User: The target is dUTP diphosphatase: MADEAIYVHLLGSWAIMPQQQGFSNLYVLFSPENFVIPPRGVLLVSLQLSMDIPQGYLGRLFSLSDMNVRGVFVGAQDIQPSTWWEMSVVLFNHSDEFFYGFRGQPVACLLLERVIYPCLHRASLV

The starting minibinder is: GNLEMAEEIYEMISSRKFEKIGLAIKAARLFVALNDIEDEEIAEELASLIRQFASYVEKGDYDKAEETQKKVLAILQ

Modelled complex:
């Protein structure tokens, strides 16, 4: 039984539900607001939502190819289970032009991966 | 509020003396400021016009940028 789920809390009236791509582990994330990234700049875009992913998984953010072509890339970010903080996406503009993003703009893709969390142990010489 | 946003937009519309980069920065600020407008249709129309204004400023087509400014003013009354 697939009793694992991602629980999404919409924290603002403009927040947009992430869109799962088919029946995959990929979810498109959308900006609830207009934003502008200056040339060669960086911006933290709030999604006005939180996502609680299932235990044993890690979420990773990836860039969208449509934005990469325009010079905009997502910074390395992850999402751990049982975090209820508002999600944000770090966007870098590697072009010489202002990047204008409209409300509803897709800004990143979330990928879920099953992971393990082994403890660290100091190796014994005896 | 609405009055502060209208004043800021009016300043952008009235400015013909600003340098290209100054106008681009004002357009970017106003584009973000449109997030405070609750009427989605008006906000979308203004966002499109301000994006168009920024494009004309980047191209150096200040006659068309001015025409776009007039459309913004017409919406704001």
């Amino acid at each position: 039984m697939a009793d694992e789920a991602i629980y999404v809390h919409l924290l603002g009236s403009w927040a947009i539900m992430p869109q799962q791509q088919g029946f995959s582990n990929l979810y498109v994330l959308f900006s609830p607001e207009n934003f502008v990234i200056p040339p060669r700049g960086v911006l933290l875009v709030s999604l006005q939502l939180s996502m609680d992913i299932p235990q044993g998984y890690l979420g990773r953010l990836f860039s969208l190819s449509d934005m990469n072509v325009r010079g905009v890339f997502v910074g390395a970010q992850d999402i751990q289970p049982s975090t209820w903080w508002e999600m944000s996406v770090v966007l870098f503009n590697h072009s010489d032009e202002f990047f204008y993003g409209f409300r509803g703009q897709p800004v990143a893709c979330l990928l879920l991966e099953r992971v393990i969390y082994p403890c660290l142990h100091r190796a014994s010489l005896v | 509020g609405n009055l502060e946003m209208a004043e800021e937009i009016y300043e952008m519309i009235s400015s013909r003396k600003f340098e290209k980069i100054g106008l681009a920065i004002k357009a970017a600020r106003l584009f973000v400021a449109l997030n405070d407008i609750e009427d989605e249709e008006i906000a979308e129309e203004l966002a499109s016009l301000i994006r168009q204004f920024a494009s004309y400023v980047e191209k150096g087509d200040y006659d068309k940028a001015e025409e776009t400014q007039k459309k913004v003013l017409a919406i704001l009354q």

Advisor: All structures and binding effects here are computed estimates, untested by experiment.

User: What does the binder mutation V32H do?

Advisor: V32, in helix 2, rests against target F35. The mutant is predicted to be severely damaging and has no reliable bound pose. A bulkier, polar ring probably fits this hydrophobic contact poorly.

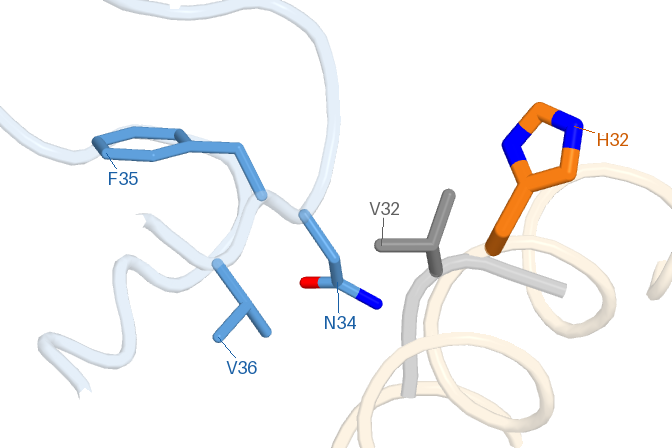
V32H overlaid on the parent pose near target N34, F35 and V36, with the old side chain gray, the new one orange and target residues blue. In every panel, a dashed line is a polar contact in that particular model; the text counts only contacts that most of the models share.

User: What about F31A?

Advisor: F31, in helix 2, lies against target N34, F35, V36, Y100, G101 and F102, and its backbone hydrogen-bonds to N34. Alanine is expected to reduce affinity sharply. The model cannot place the binder with confidence, suggesting that the ring anchors the interface.

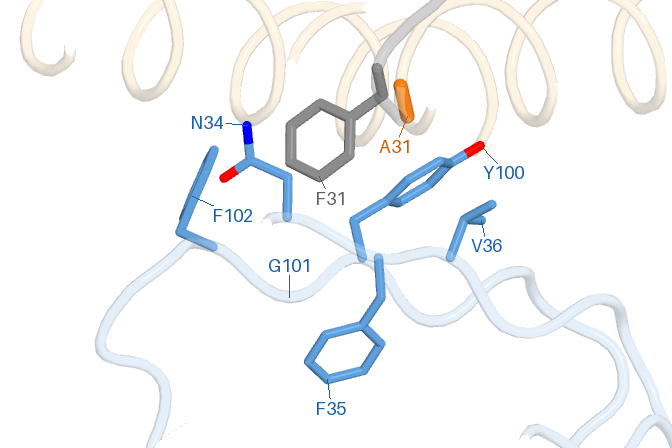
F31A with target N34, F35, V36, Y100, G101 and F102.

User: And N35Q?

Advisor: Binder N35, also in helix 2, touches target E33 and N34, hydrogen-bonding to E33 and the N34 backbone. The mutant comes out far behind in the prediction, with no dependable pose. Glutamine keeps the amide, but its extra carbon may push that group past its partners.

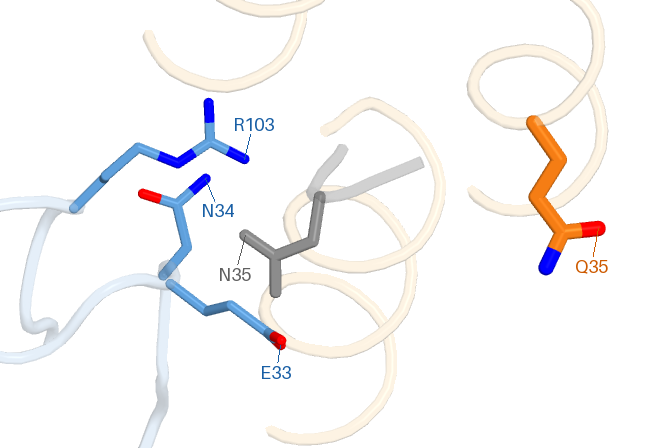
N35Q overlaid on the parent pose near target E33, N34 and R103.

User: How do A27H and E38Q fare together?

Advisor: A27, in helix 2, grazes target Y100, while the loop residue E38 has no lasting target contact. The pair scores far below the parent sequence, and its placement is uncertain. Histidine may crowd Y100, though either mutation could be responsible.

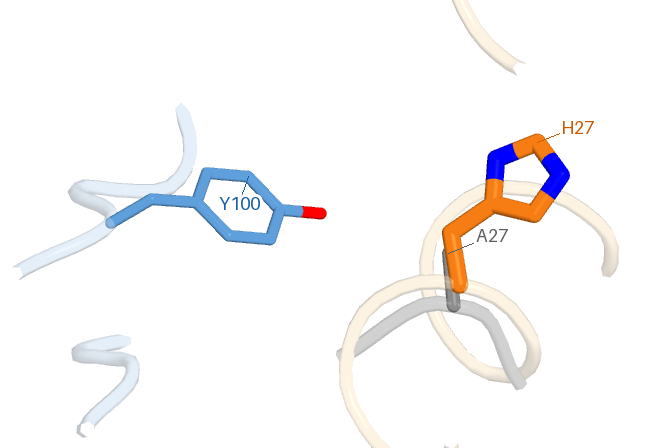
A27H beside target Y100.

User: What happens with N35D?

Advisor: This replaces the amide that bonds to target E33 and N34. It is predicted to weaken binding greatly, and no convincing pose emerges. Aspartate is similar in size, but it lacks a side-chain hydrogen-bond donor and probably repels E33.

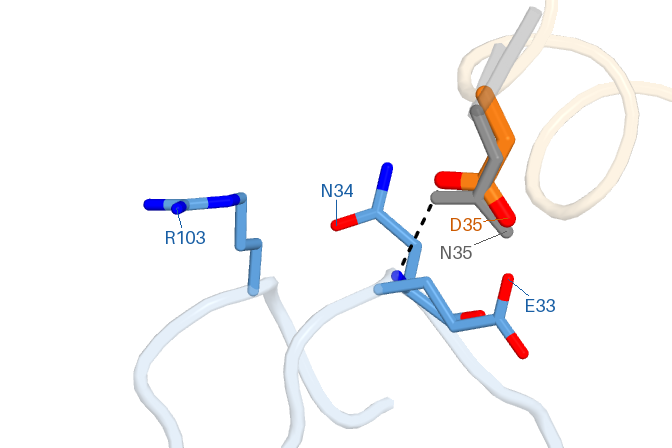
N35D near target E33, N34 and R103.

User: And R51P?

Advisor: R51, in helix 3, leans on target Y100 and F102, near the similarly charged target R70. Proline is expected to reduce affinity. It keeps Y100 but loses F102, and binder A28 loses its backbone hydrogen bond to Y100 while A54 loses its contact there. Lost packing and a distorted helix plausibly outweigh any relief from repulsion.

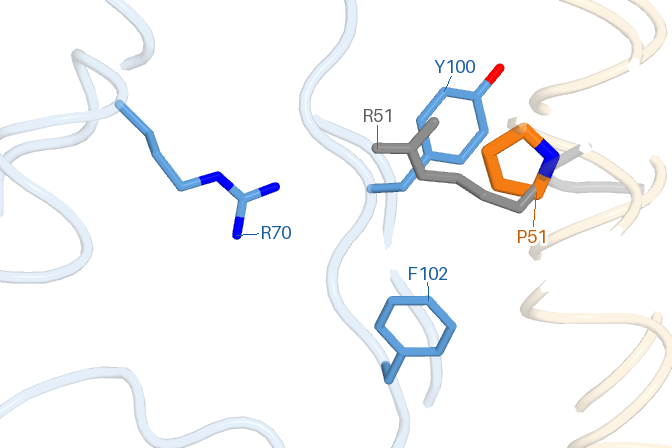
R51P with target R70, Y100 and F102.

User: What does A28N do?

Advisor: A28, in helix 2, nestles against target V36 and F98, with its backbone bonded to Y100. Asparagine is predicted to be highly damaging, leaving the pose unresolved. The spot may be too tight for anything much larger than a methyl group.

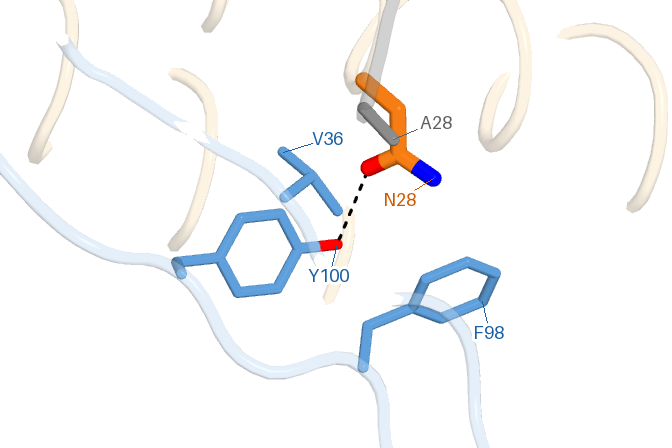
A28N with target V36, F98 and Y100.

User: What about E4S with F31Y?

Advisor: E4, in helix 1, makes no steady target contact, whereas F31 spans target N34 to V36 and Y100 to F102. This mutant falls far behind in the prediction and cannot be docked confidently. The added hydroxyl might disturb the ring's fit, but its effect is inseparable from that of E4S.

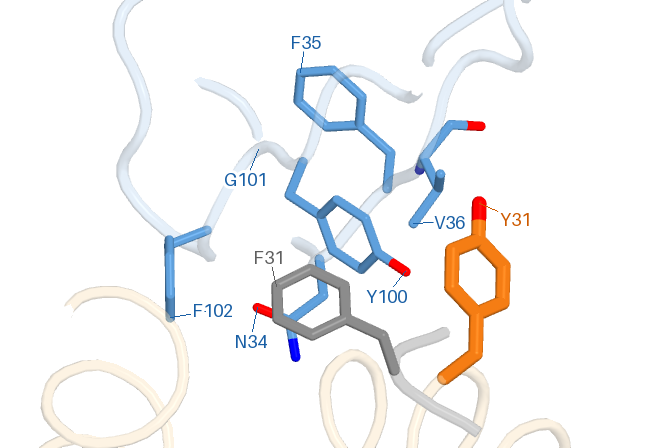
F31Y overlaid on the parent pose among target N34, F35, V36, Y100, G101 and F102.

User: And A27R with A54S?

Advisor: A27 brushes target Y100, and A54, in helix 3, packs against that same residue. Together the mutations are expected to reduce affinity heavily, and no trustworthy pose results. Added bulk or polarity around Y100 could be the cause.

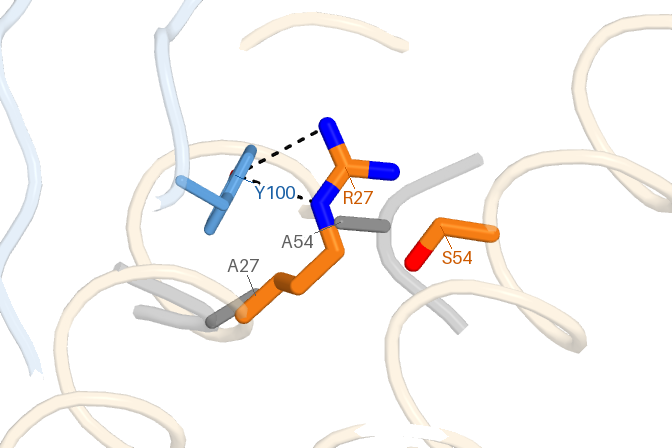
A27R and A54S around target Y100.

User: How does A28L fare?

Advisor: The original alanine sits against target V36, F98 and Y100. Leucine scores far below it, with no settled pose. Since polar and hydrophobic replacements both fare badly, size is the likely problem.

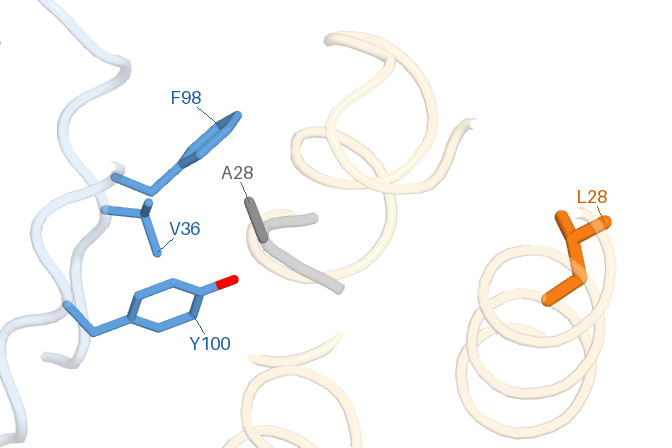
A28L overlaid on the parent pose near target V36, F98 and Y100.

User: What does A43G do?

Advisor: A43, in helix 3, has no stable contact with the target. The mutation is predicted to be advantageous and joins the parent sequence. Glycine makes no contact either, but binder N35 gains a further hydrogen bond to target N34 and a backbone bond to target R103. Glycine usually destabilizes helices, yet here it may let the binder settle differently.

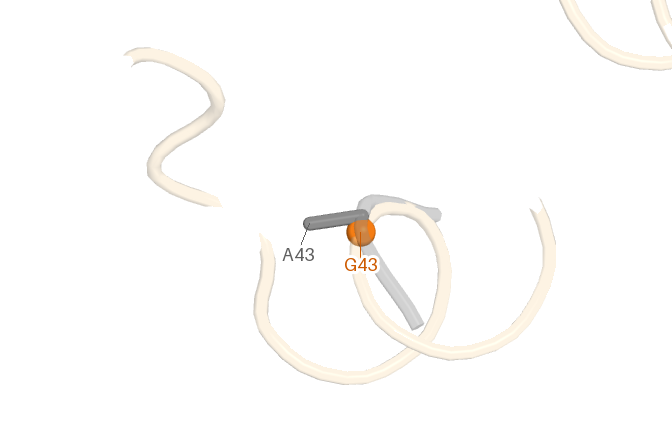
A43G, with no target residue close enough to draw.

User: And I21E?

Advisor: I21, in helix 2, has no persistent target contact in this parent. The mutant comes out behind in the prediction. Glutamate also stays clear of the target, and binder V32 gains contact with target V36, so the contacts don't explain the decline.

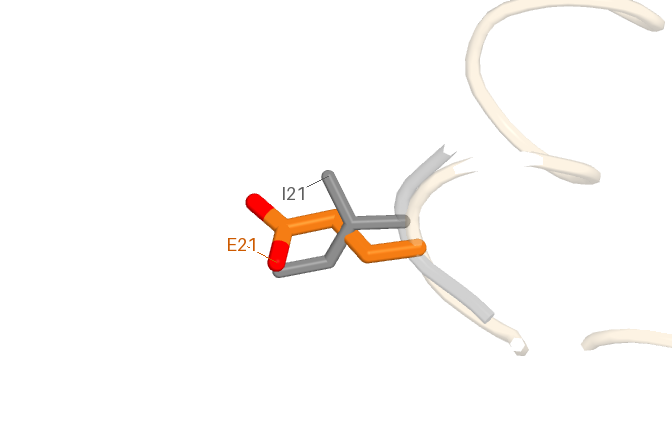
I21E, with no target residue within drawing range.

User: What about A27D with R51M?

Advisor: A27 skims target Y100, and R51 lies on target Y100 and F102. The combination is predicted to weaken binding severely, with no credible pose. Neither mutation is isolated, but every mutant enlarging position 27 has fared badly, hinting at limited room.

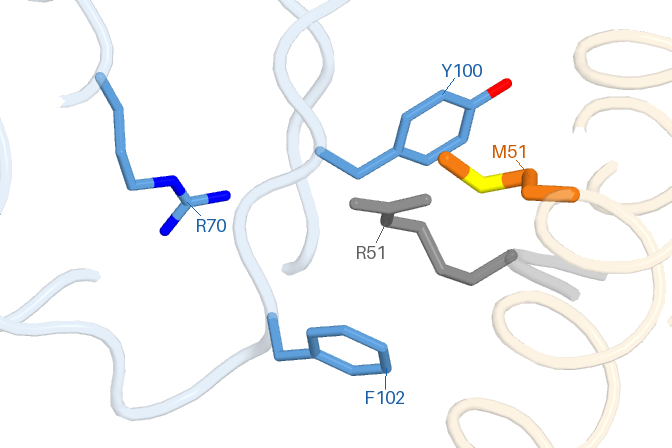
R51M overlaid on the parent pose near target R70, Y100 and F102.

User: How do N2L and A24E fare?

Advisor: N2, in helix 1, makes no consistent target contact, and A24, in helix 2, touches target F98. The pair is expected to enhance affinity, so both enter the parent sequence. L2 stays off the target, E24 keeps the F98 contact, and binder V32 adds target V36. Glutamate's longer chain may lie along the F98 ring, but neither mutation can be credited alone.

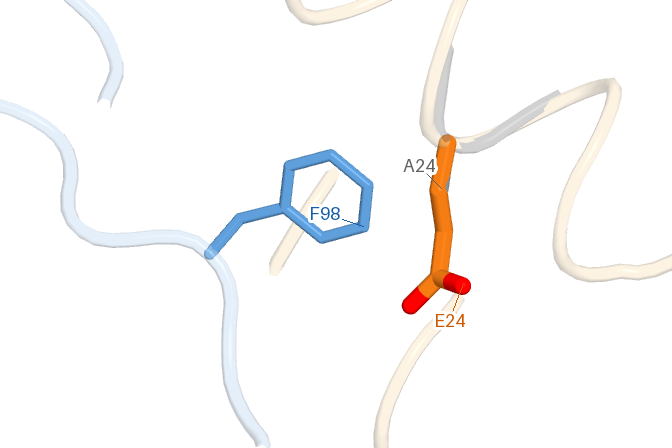
A24E beside target F98.

User: And E24L with I37Q?

Advisor: E24 rests on target F98, while the loop residue I37 lightly touches target W14 and R103. The mutant scores far below the parent sequence and lacks a reliable pose. Leucine would seem to suit F98, so losing I37's hydrophobic bulk may matter, but the cause is unresolved.

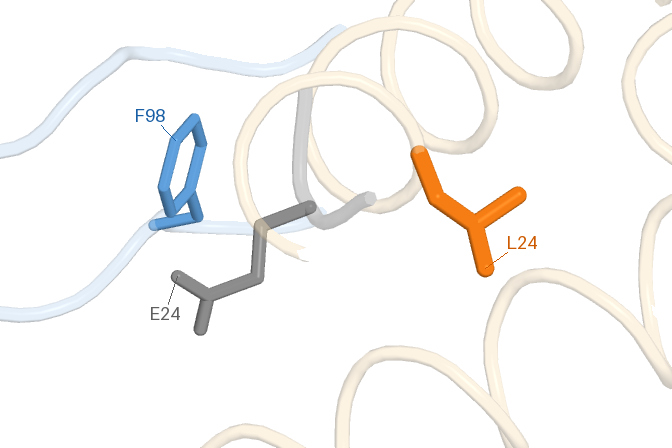
E24L overlaid on the parent pose beside target F98.

User: What about E24Q with F31Y?

Advisor: E24 contacts target F98, and F31 covers target N34 to V36 and Y100 to F102. The pair is predicted to be tolerated, with no clear change, and the parent sequence stays. Q24 keeps F98, while Y31 hydrogen-bonds to N34 and the G101 backbone but loses F102. Elsewhere, binder E58 reaches target E97, V32 loses target F35 and V36, and A47 loses target F102. New bonds may offset lost packing, so tyrosine's earlier poor showing seems to depend on the surrounding sequence.

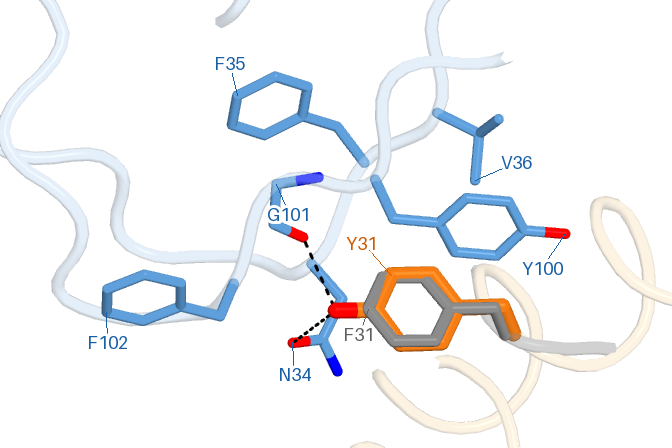
F31Y among target N34, F35, V36, Y100, G101 and F102.

User: What does N35T do?

Advisor: N35 now touches target E33 and N34, bonding to N34's side chain and backbone and, through its own backbone, to target R103. Threonine is expected to reduce affinity greatly. It retains only the E33 contact and the bond to the N34 backbone. Although binder E58 gains target E97, the A28 bond to target Y100 disappears, as do the contacts of V32 with target V36 and E40 with target W14. The short, branched side chain probably cannot reproduce asparagine's geometry.

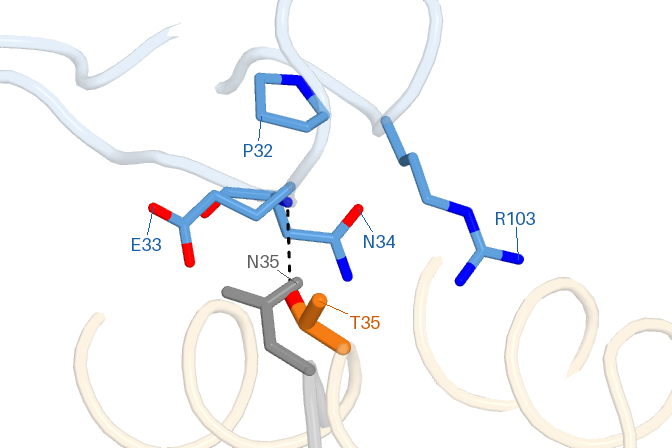
N35T with target P32, E33, N34 and R103.

User: And E24V with A28E?

Advisor: E24 lies on target F98, and A28 tucks against target V36, F98 and Y100. The prediction puts this mutant far behind, without a well-defined pose. Crowding at position 28 would fit the earlier results, though valine may contribute.

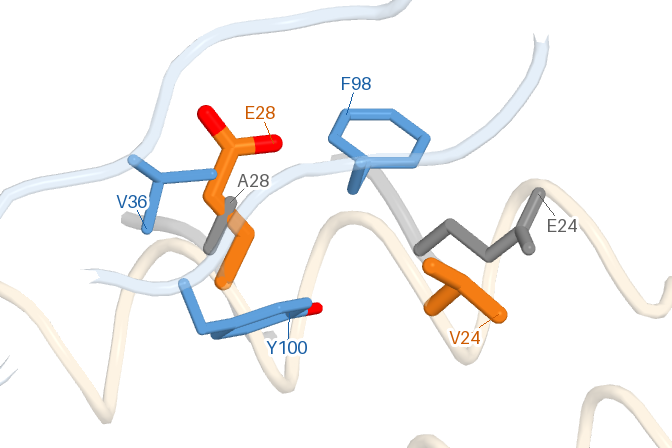
A28E and E24V with target V36, F98 and Y100.

User: Which design is best overall?

Advisor: The one carrying N2L, A24E and A43G, which scores far above the start and has a confidently predicted interface: GLLEMAEEIYEMISSRKFEKIGLEIKAARLFVALNDIEDEEIGEELASLIRQFASYVEKGDYDKAEETQKKVLAILQ

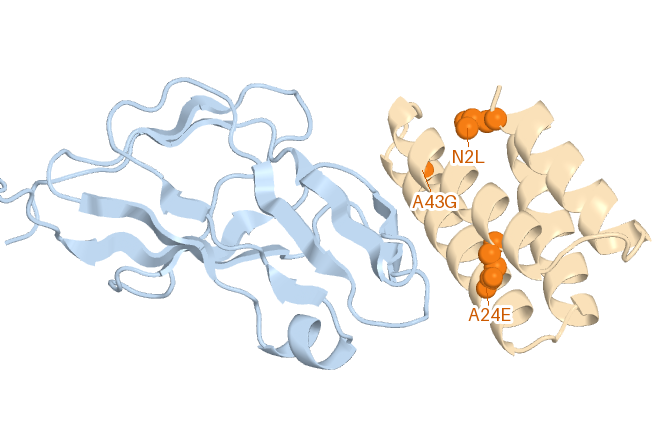
The final complex, with the target pale blue, the binder pale orange and side chains that differ from the start as orange spheres.

User: What does this target want from a binder?

Advisor: The predictions favor a helix fitted closely against target E33 to V36 and F98 to R103. Binder position 31 needs an aromatic ring, with phenylalanine the safer choice. Position 28 favors alanine, position 32 a compact hydrophobic residue like valine, and position 35 asparagine for its hydrogen bonds.

Around that core, binder I21, E24 and I25 cover target F98. From helix 3, A47, R51 and A54 pack on target Y100 and F102, and E40 meets target W14. Glycine is favored at position 43 despite making no contact.

The predictions argue against enlarging position 28, trimming the ring at 31, histidine at 32, glutamate at 21, proline at 51 and even close substitutes for N35. Larger residues at 27 also look risky, though they appear only alongside other mutations.